The target is a DUF6318 family protein from Janibacter, and the chain used here may be a single domain of it.

Target sequence: MPSDLPEAAREETKEGAAAFGKYYFIQFGEATRTGDTSTIEMLDSADCPVCRDGVENINEDTQKGWTRSKNPYSVTDVQATKRPDEGFKVSMQVKVAAHKRLDSKGQSNGNIKATRYTLTEHVVWVGGKWQIPDWIAT

Starting nanobody (VHH) sequence: QVQLVESGGGLVQSGDSLRLSCTASGRTFSISLLGWYRQAPGKRRELVADIMRSGIADYADSVKGRFTISRDNTKDTVYLQMNSLKPEDTAVYYCNAFVQFEDEHYWGKGTQVTVSS

Modelled complex:
């Protein structure tokens, strides 16, 4: 697990699920900013198609040398609910801050408008750590 | 591209049950949500239920406790079990697939459900 994982996320609790779910998506934003997907790939499940699509989208930009001027994601209203079958449902409100896309020379080549959505994640505890097999932005 | 084929509609009496199914084909790994919408005559299309690949489901308030959505990812099929049907449930039911990275919805042709009193 990453060294900056919040202490709460090291526990199999409702609070731990919420902390992990938030951490995952903030790291998704960092991967979007830098093009480095290694952290989010460490955190996701082997069978998570949306995780693969998210990484692929970031890699398409990275192949063009494109990065972002900042990590644009911030979250509020993080709520975790224990599922009757396995793990937790974690929901949060995501704000995507307005920011710039940067080319390989570090120059702006586009503006990304601010937006908001709800993020819903399935978070599971396996082998003493959290994983994320699924998520959706609506 | 995603294609959806519904089945299972029909005419039933109030209080009866009915099970709808919908099979997806094409680029099914990209589907974020599978679900059901319905449209009664003179009304707008409304969400009935949807379900994530992982099984997290959401329901309209009007069907909670009566309808159950499920999906079988090995068959790319979503089911809607409709119990305690009411005349108000009469509508064309449409299968829907949402692919979030495209911001696109794909629709089936719909199946009629008619509930008589």
């Amino acid at each position: 697990m990453p060294s900056d994982l919040p202490e709460a996320a090291r526990e199999e609790t409702k609070e731990g699920a919420a902390a992990f779910g938030k951490y995952y998506f903030i790291q998704f934003g960092e991967a979007t900013r830098t093009g480095d997907t290694s952290t989010i790939e460490m955190l996701d499940s082997a069978d998570c198609p949306v995780c693969r699509d998210g990484v692929e989208n970031i890699n398409e930009d990275t192949q063009k040398g494109w990065t972002r001027s900042k990590n644009p994601y911030s979250v509020t209203d993080v709520q975790a609910t224990k599922r009757p079958d396995e793990g937790f449902k974690v929901s949060m409100q995501v704000k995507v801050a307005a920011h710039k896309r940067l080319d390989s020379k570090g120059q702006s080549n586009g503006n990304i408008k601010a937006t908001r959505y709800t993020l819903t994640e399935h978070v599971v505890w396996v082998g003493g750590k959290w994983q994320i097999p699924d998520w959706i932005a609506t | 591209q995603v294609q959806l084929v519904e089945s299972g509609g029909g005419l039933v009496q109030s209080g009866d049950s009915l099970r709808l199914s919908c099979t997806a084909s094409g680029r099914t790994f990209s589907i974020s949500l599978l679900g059901w919408y319905r449209q009664a005559p003179g009304k707008r299309r409304e969400l009935v239920a949807d379900i994530m690949r992982s099984g997290i489901a959401d329901y309209a308030d009007s069907v909670k406790g009566r309808f159950t959505i499920s999906r079988d990812n090995t068959k790319d099929t979503v089911y809607l079990q409709m119990n305690s049907l009411k005349p108000e449930d009469t509508a064309v039911y449409y299968c829907n697939a949402f692919v979030q990275f495209e911001d696109e919805h794909y629709w089936g042709k719909g199946t009629q459900v008619t509930v008589s009193s």

The site centres on target strand residues D134 to A137, flanked by a helix bearing P49, V50 and D53 and by strands bearing R83, K89 and H122. Numbering is sequential along each chain and follows no antibody scheme. All structures and outcomes below are computed predictions, and none has been measured. Each step makes replacements in the parent sequence, the best nanobody up to that point.

## Step 1: Q100E

In CDR3, Q100 hydrogen-bonds to the backbone of target W135 and A137 and rests against I136. Glutamate is predicted to weaken binding greatly, and no reliable complex emerges. Although similar in shape, it lacks the amide NH2, which probably donates a hydrogen bond to the target strand.

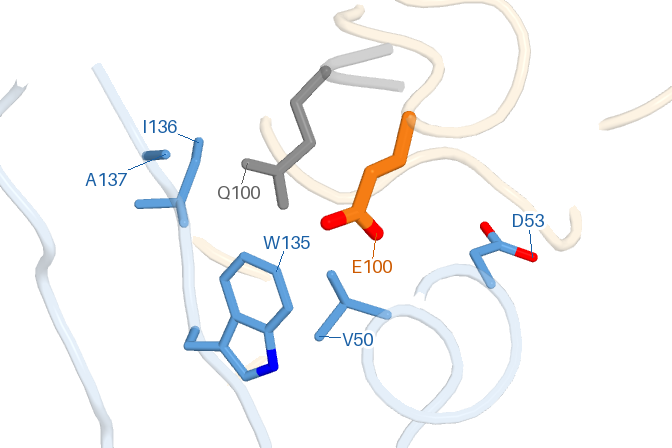
Q100E overlaid on the parent pose near target W135 and A137, with the old side chain gray, the new one orange and target residues blue. Throughout, dashed lines are the polar contacts of just the one model drawn; the text counts only contacts that most of the models share.

## Step 2: R53Y+F101L+E104K

R53 in CDR2 touches target P49 and makes a backbone hydrogen bond to D134. In CDR3, F101 lies against the target helix and W135, while E104 has no lasting partner. Predicted binding strengthens greatly, and this variant becomes the parent sequence.

Y53 keeps the arginine's contacts and adds packing and a hydrogen bond with target D47, whereas L101 only grazes the helix. Binder S30 now meets target P49, and binder S54 gains a hydrogen bond to H122 and contact with P133. The tyrosine ring may seat CDR2 better against the proline, but its contribution is not isolated.

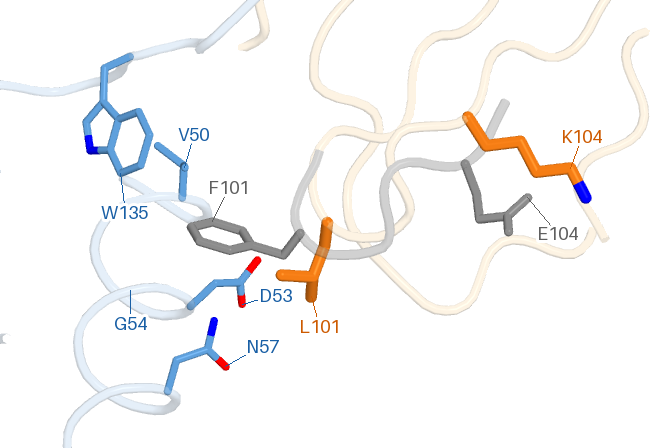
F101L+E104K, shown with target V50, D53, N57 and W135.

## Step 3: M52Q+S54R+I56W

Within CDR2, M52 covers target D134 to I136, S54 hydrogen-bonds to target H122 and D134, and I56 leans on target R83, K89 and H122. The replacements are predicted to weaken binding sharply, leaving no dependable pose. Arginine may be too large for the serine's niche, although the other changes could also contribute.

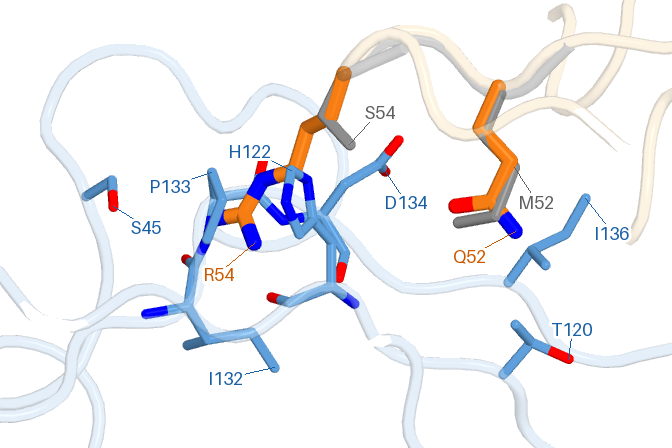
M52Q+S54R overlaid on the parent pose near target H122, D134 and I136.

## Step 4: M52H+A57F+L101Y

M52 lies on the target's central strand, while A57 brushes target R83 and L101 brushes the helix. A large weakening of binding is predicted. The nanobody cannot be placed with confidence, perhaps because the rings crowd the interface or histidine cannot reproduce methionine's flexible packing.

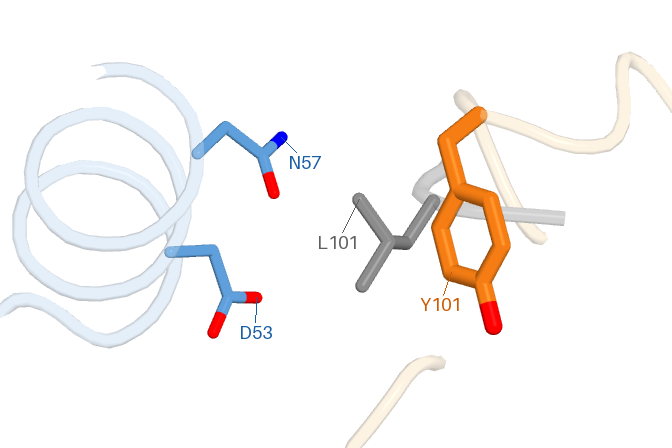
L101Y overlaid on the parent pose near target D53 and N57.

## Step 5: S32R+S54D+F98Y

S32 in CDR1 and F98 in CDR3 both touch target I136, and S54 bonds to target D134. Modelled binding is far weaker, with no credible complex. Aspartate may be repelled by D134, and arginine would bring bulk and charge beside the nonpolar I136.

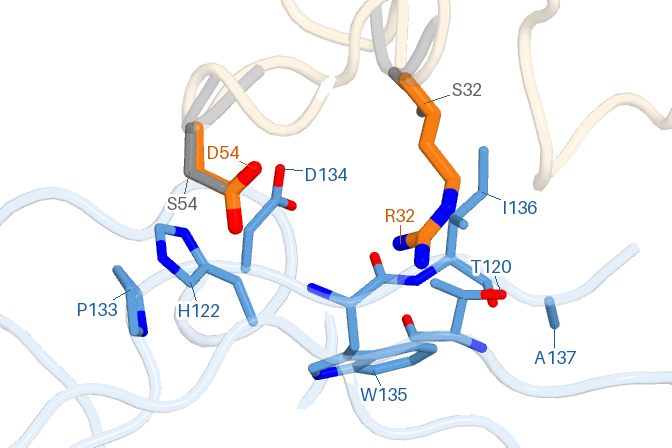
S32R+S54D overlaid on the parent pose near target H122, D134 and I136.

## Step 6: I56F+L101F+D103P

I56 contacts target R83, K89 and H122, L101 skims the helix, and D103 has no steady partner. Predicted binding is essentially unchanged, so the parent sequence stays. F101 regains its packing on the helix and W135, but F56 loses target H122 and binder D58 loses a salt bridge to target K89. These gains and losses may cancel.

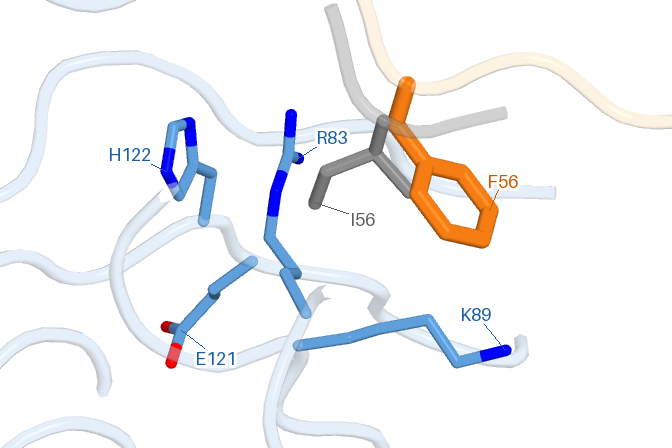
I56F beside target R83, K89 and H122.

## Step 7: S30G+I56L+L101F

S30 in CDR1 touches target P49, I56 sits on the basic patch around target K89, and L101 skims the helix. The set is predicted to leave binding about the same and is not retained. G30 loses P49, L56 contacts target K89 and H122, and F101 reaches target V50 and D53. Again, added helix packing may offset losses elsewhere.

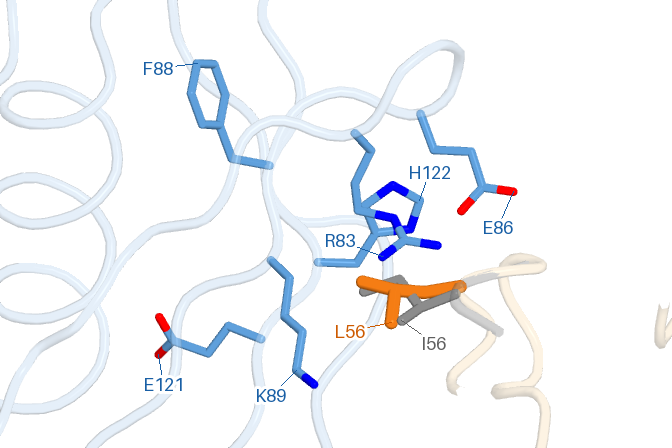
I56L beside target R83, K89 and H122.

## Step 8: Y53D+S54G+A57D

Y53 engages target D47, P49 and D134, S54 bonds to target H122 and D134, and A57 lightly touches target R83. Binding is predicted to weaken severely, and the pose is unresolved. Plausibly, a carboxylate is unwelcome near the two target aspartates, while glycine removes the serine's hydrogen-bonding hydroxyl.

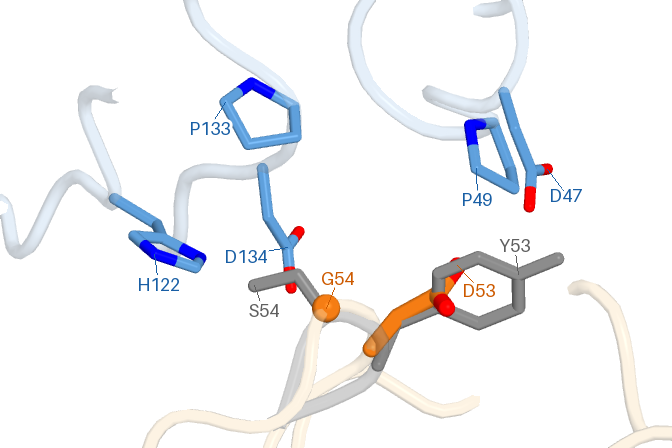
Y53D+S54G overlaid on the parent pose near target D47, P49, H122 and D134.

## Step 9: I31L+I56L+A57T

I31 in CDR1 has no stable target contact, I56 rests on the basic patch, and A57 just reaches target R83. The combination is predicted to strengthen binding and becomes the parent sequence.

L31 remains unengaged and L56 keeps the isoleucine's partners. T57 packs against target E86 and hydrogen-bonds to it through both side chain and backbone. Binder D58 gains a salt bridge to target R83 and binder F98 reaches T138, although the S54 side chain loses its bond to D134. Threonine's hydroxyl is a plausible source of the gain, but it is not tested alone.

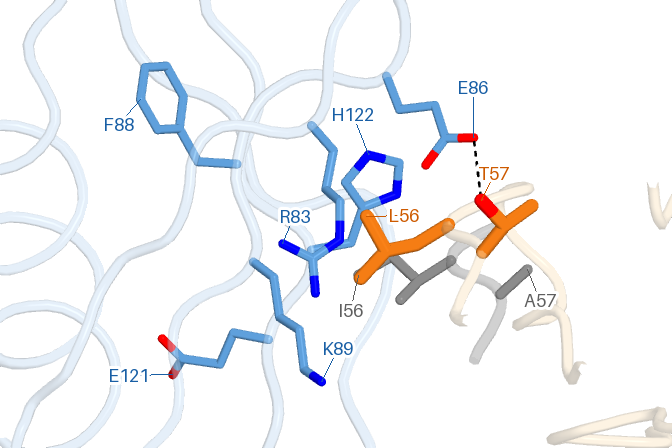
I56L+A57T beside target R83, E86, K89 and H122.

## Step 10: S54R+L56F+D58E

S54 nestles among target H122, P133 and D134, L56 covers the basic patch, and D58 forms salt bridges with target R83 and K89. Computed binding weakens markedly, and no trustworthy pose remains. Since F56 is tolerated in step 6, suspicion falls on the bulky arginine or the longer reach of glutamate.

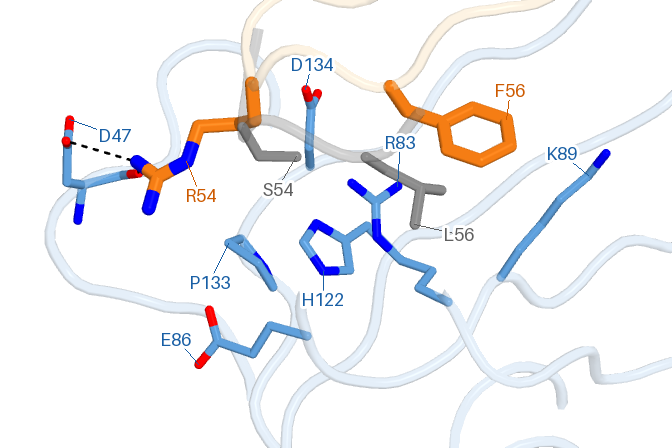
S54R+L56F with target R83, K89, H122 and D134.

## Step 11: Y53H+S54G+L101I

Y53 rests on target P49, S54 bonds to target H122, and L101 grazes target D53. These replacements are predicted to weaken binding greatly, leaving the nanobody's placement uncertain. Loss of the serine hydroxyl is shared with step 8 and may be a common cause.

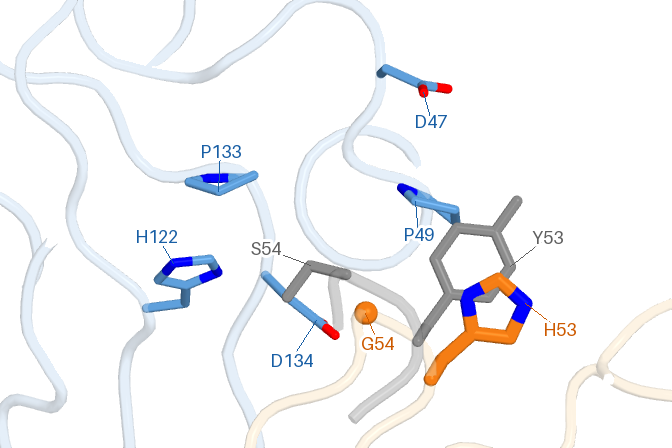
Y53H+S54G with target P49, H122 and D134.

## Step 12: Q100V

Q100 still bonds to the backbone of target W135 and A137. With valine, predicted binding is much weaker and no reliable complex forms. A short nonpolar side chain cannot make those bonds, which supports the inference that the amide matters.

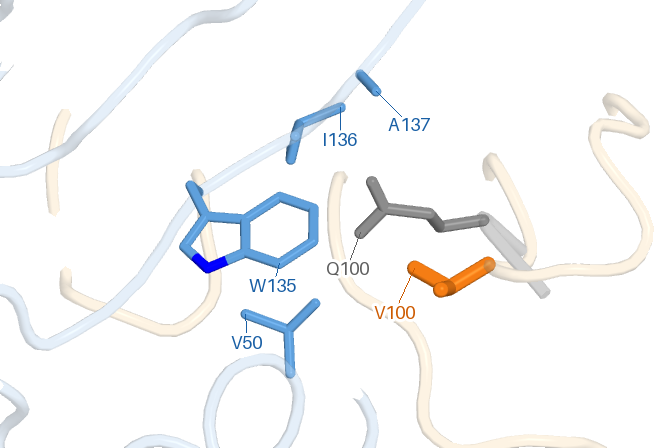
Q100V overlaid on the parent pose near target W135, I136 and A137.

## Step 13: L56H

L56 lies against target R83, K89 and H122. Histidine alone is predicted to weaken binding sharply, with no well-defined pose. Leucine probably packs on the hydrocarbon parts of these side chains, a role for which a polar ring is poorly suited.

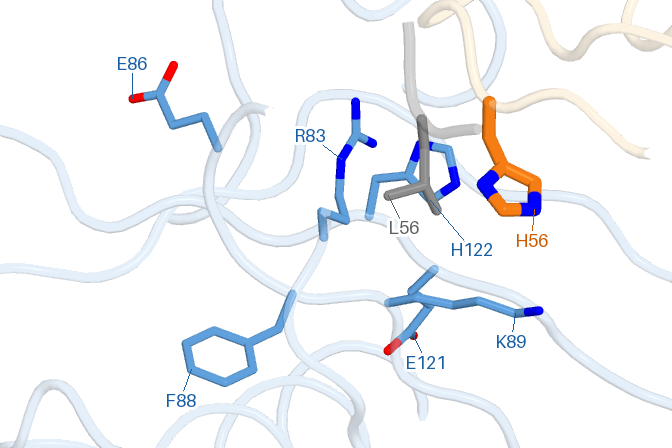
L56H with target R83, K89 and H122.

## Step 14: S30I

In the current parent sequence, S30 makes only glancing contact with target P49. Isoleucine is predicted to strengthen binding and is carried forward. I30 packs against P49, the binder's S54 regains its side-chain bond to D134, and its T57 adds a backbone bond to R83. The larger nonpolar group likely covers the proline ring better and may steady neighbouring CDR2.

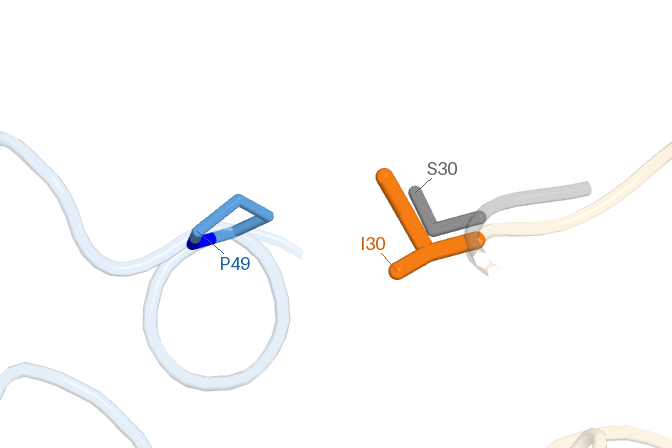
S30I beside target P49.

## Step 15: L33N+G55Y+Q100N

L33 touches target I136, G55 brushes target E86, and Q100 bonds to the central strand. The prediction is for far weaker binding. N33 still touches I136, N100 keeps the strand bonds and Y55 grazes target R83. However, the pose shifts, binder S32 leaves I136, and binder T57 loses its backbone bonds to R83 and E86. The shorter amide, the added bulk or the polarity beside I136 could each be responsible.

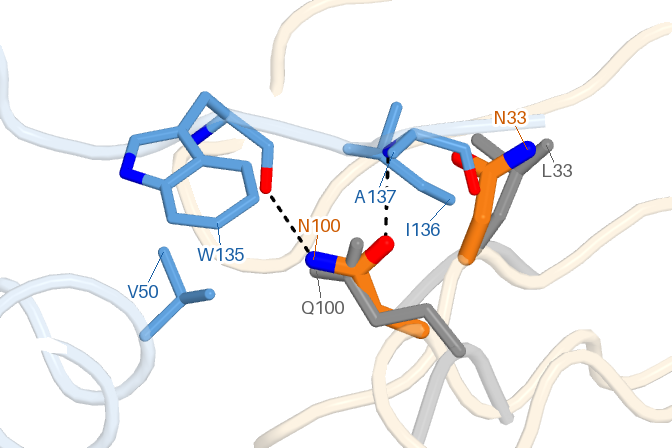
L33N+Q100N beside target W135, I136 and A137.

## Step 16: I30T+Y53S+L56M

I30 and Y53 both pack against target P49, while L56 occupies the basic patch. Binding is expected to weaken greatly, and no convincing pose is found. Smaller polar side chains may leave the proline uncovered, although an effect of methionine cannot be excluded.

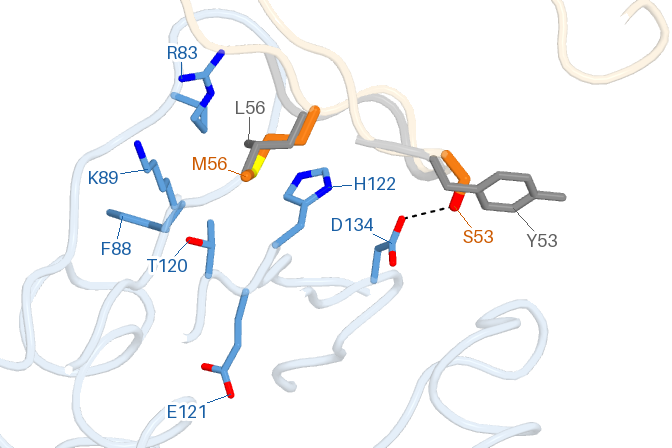
Y53S+L56M overlaid on the parent pose near target R83, K89, H122 and D134.

## Step 17: L56P

L56 contacts target R83, K89 and H122, next to the binder's hydrogen-bonding T57. Proline is predicted to weaken binding by a wide margin. It keeps the leucine's partners, but T57 loses its bonds to target R83 and E86 while gaining a backbone bond to K89. Proline's constrained backbone probably redirects its neighbour.

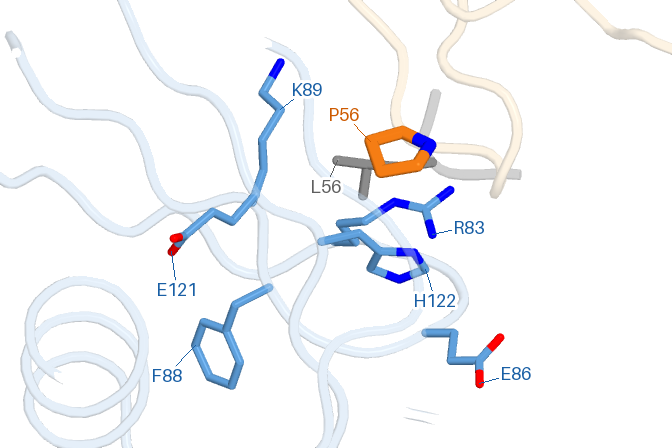
L56P beside target R83, E86, K89 and H122.

## The resulting design

The best design, from step 14, carries S30I+I31L+R53Y+I56L+A57T+F101L+E104K and is predicted to bind far more strongly than the starting nanobody.

Final sequence: QVQLVESGGGLVQSGDSLRLSCTASGRTFILSLLGWYRQAPGKRRELVADIMYSGLTDYADSVKGRFTISRDNTKDTVYLQMNSLKPEDTAVYYCNAFVQLEDKHYWGKGTQVTVSS

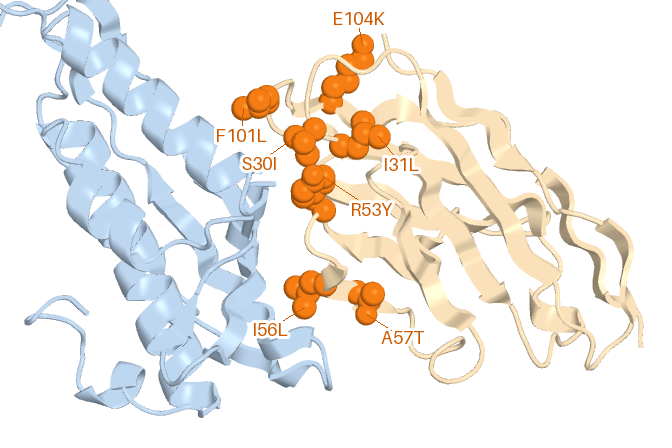
The final complex, with the target pale blue, the binder pale orange and side chains that differ from the start as orange spheres.

The predictions favour a binder that hydrogen-bonds to the target's central strand and packs on either side of it. Binder Q100 supplies an amide to the backbone of W135 and A137, and the small hydroxyl of binder S54 engages H122 and D134. Target P49 is best served by a nonpolar side chain at binder position 30, alongside Y53, while binder S32, L33, M52 and F98 surround I136. At the basic patch, the favoured binder arrangement is a hydrophobic residue such as leucine at 56, followed by T57 bonding to target E86 and D58 pairing with target R83 and K89. Extra helix packing from position 101 brings no evident benefit.

The predictions most clearly disfavour glutamate or valine at binder position 100 and histidine or proline at 56, each tested alone. Replacing M52 or S54, or exchanging Y53 for a smaller polar or acidic residue, also appears best avoided, although that evidence comes only from combined replacements.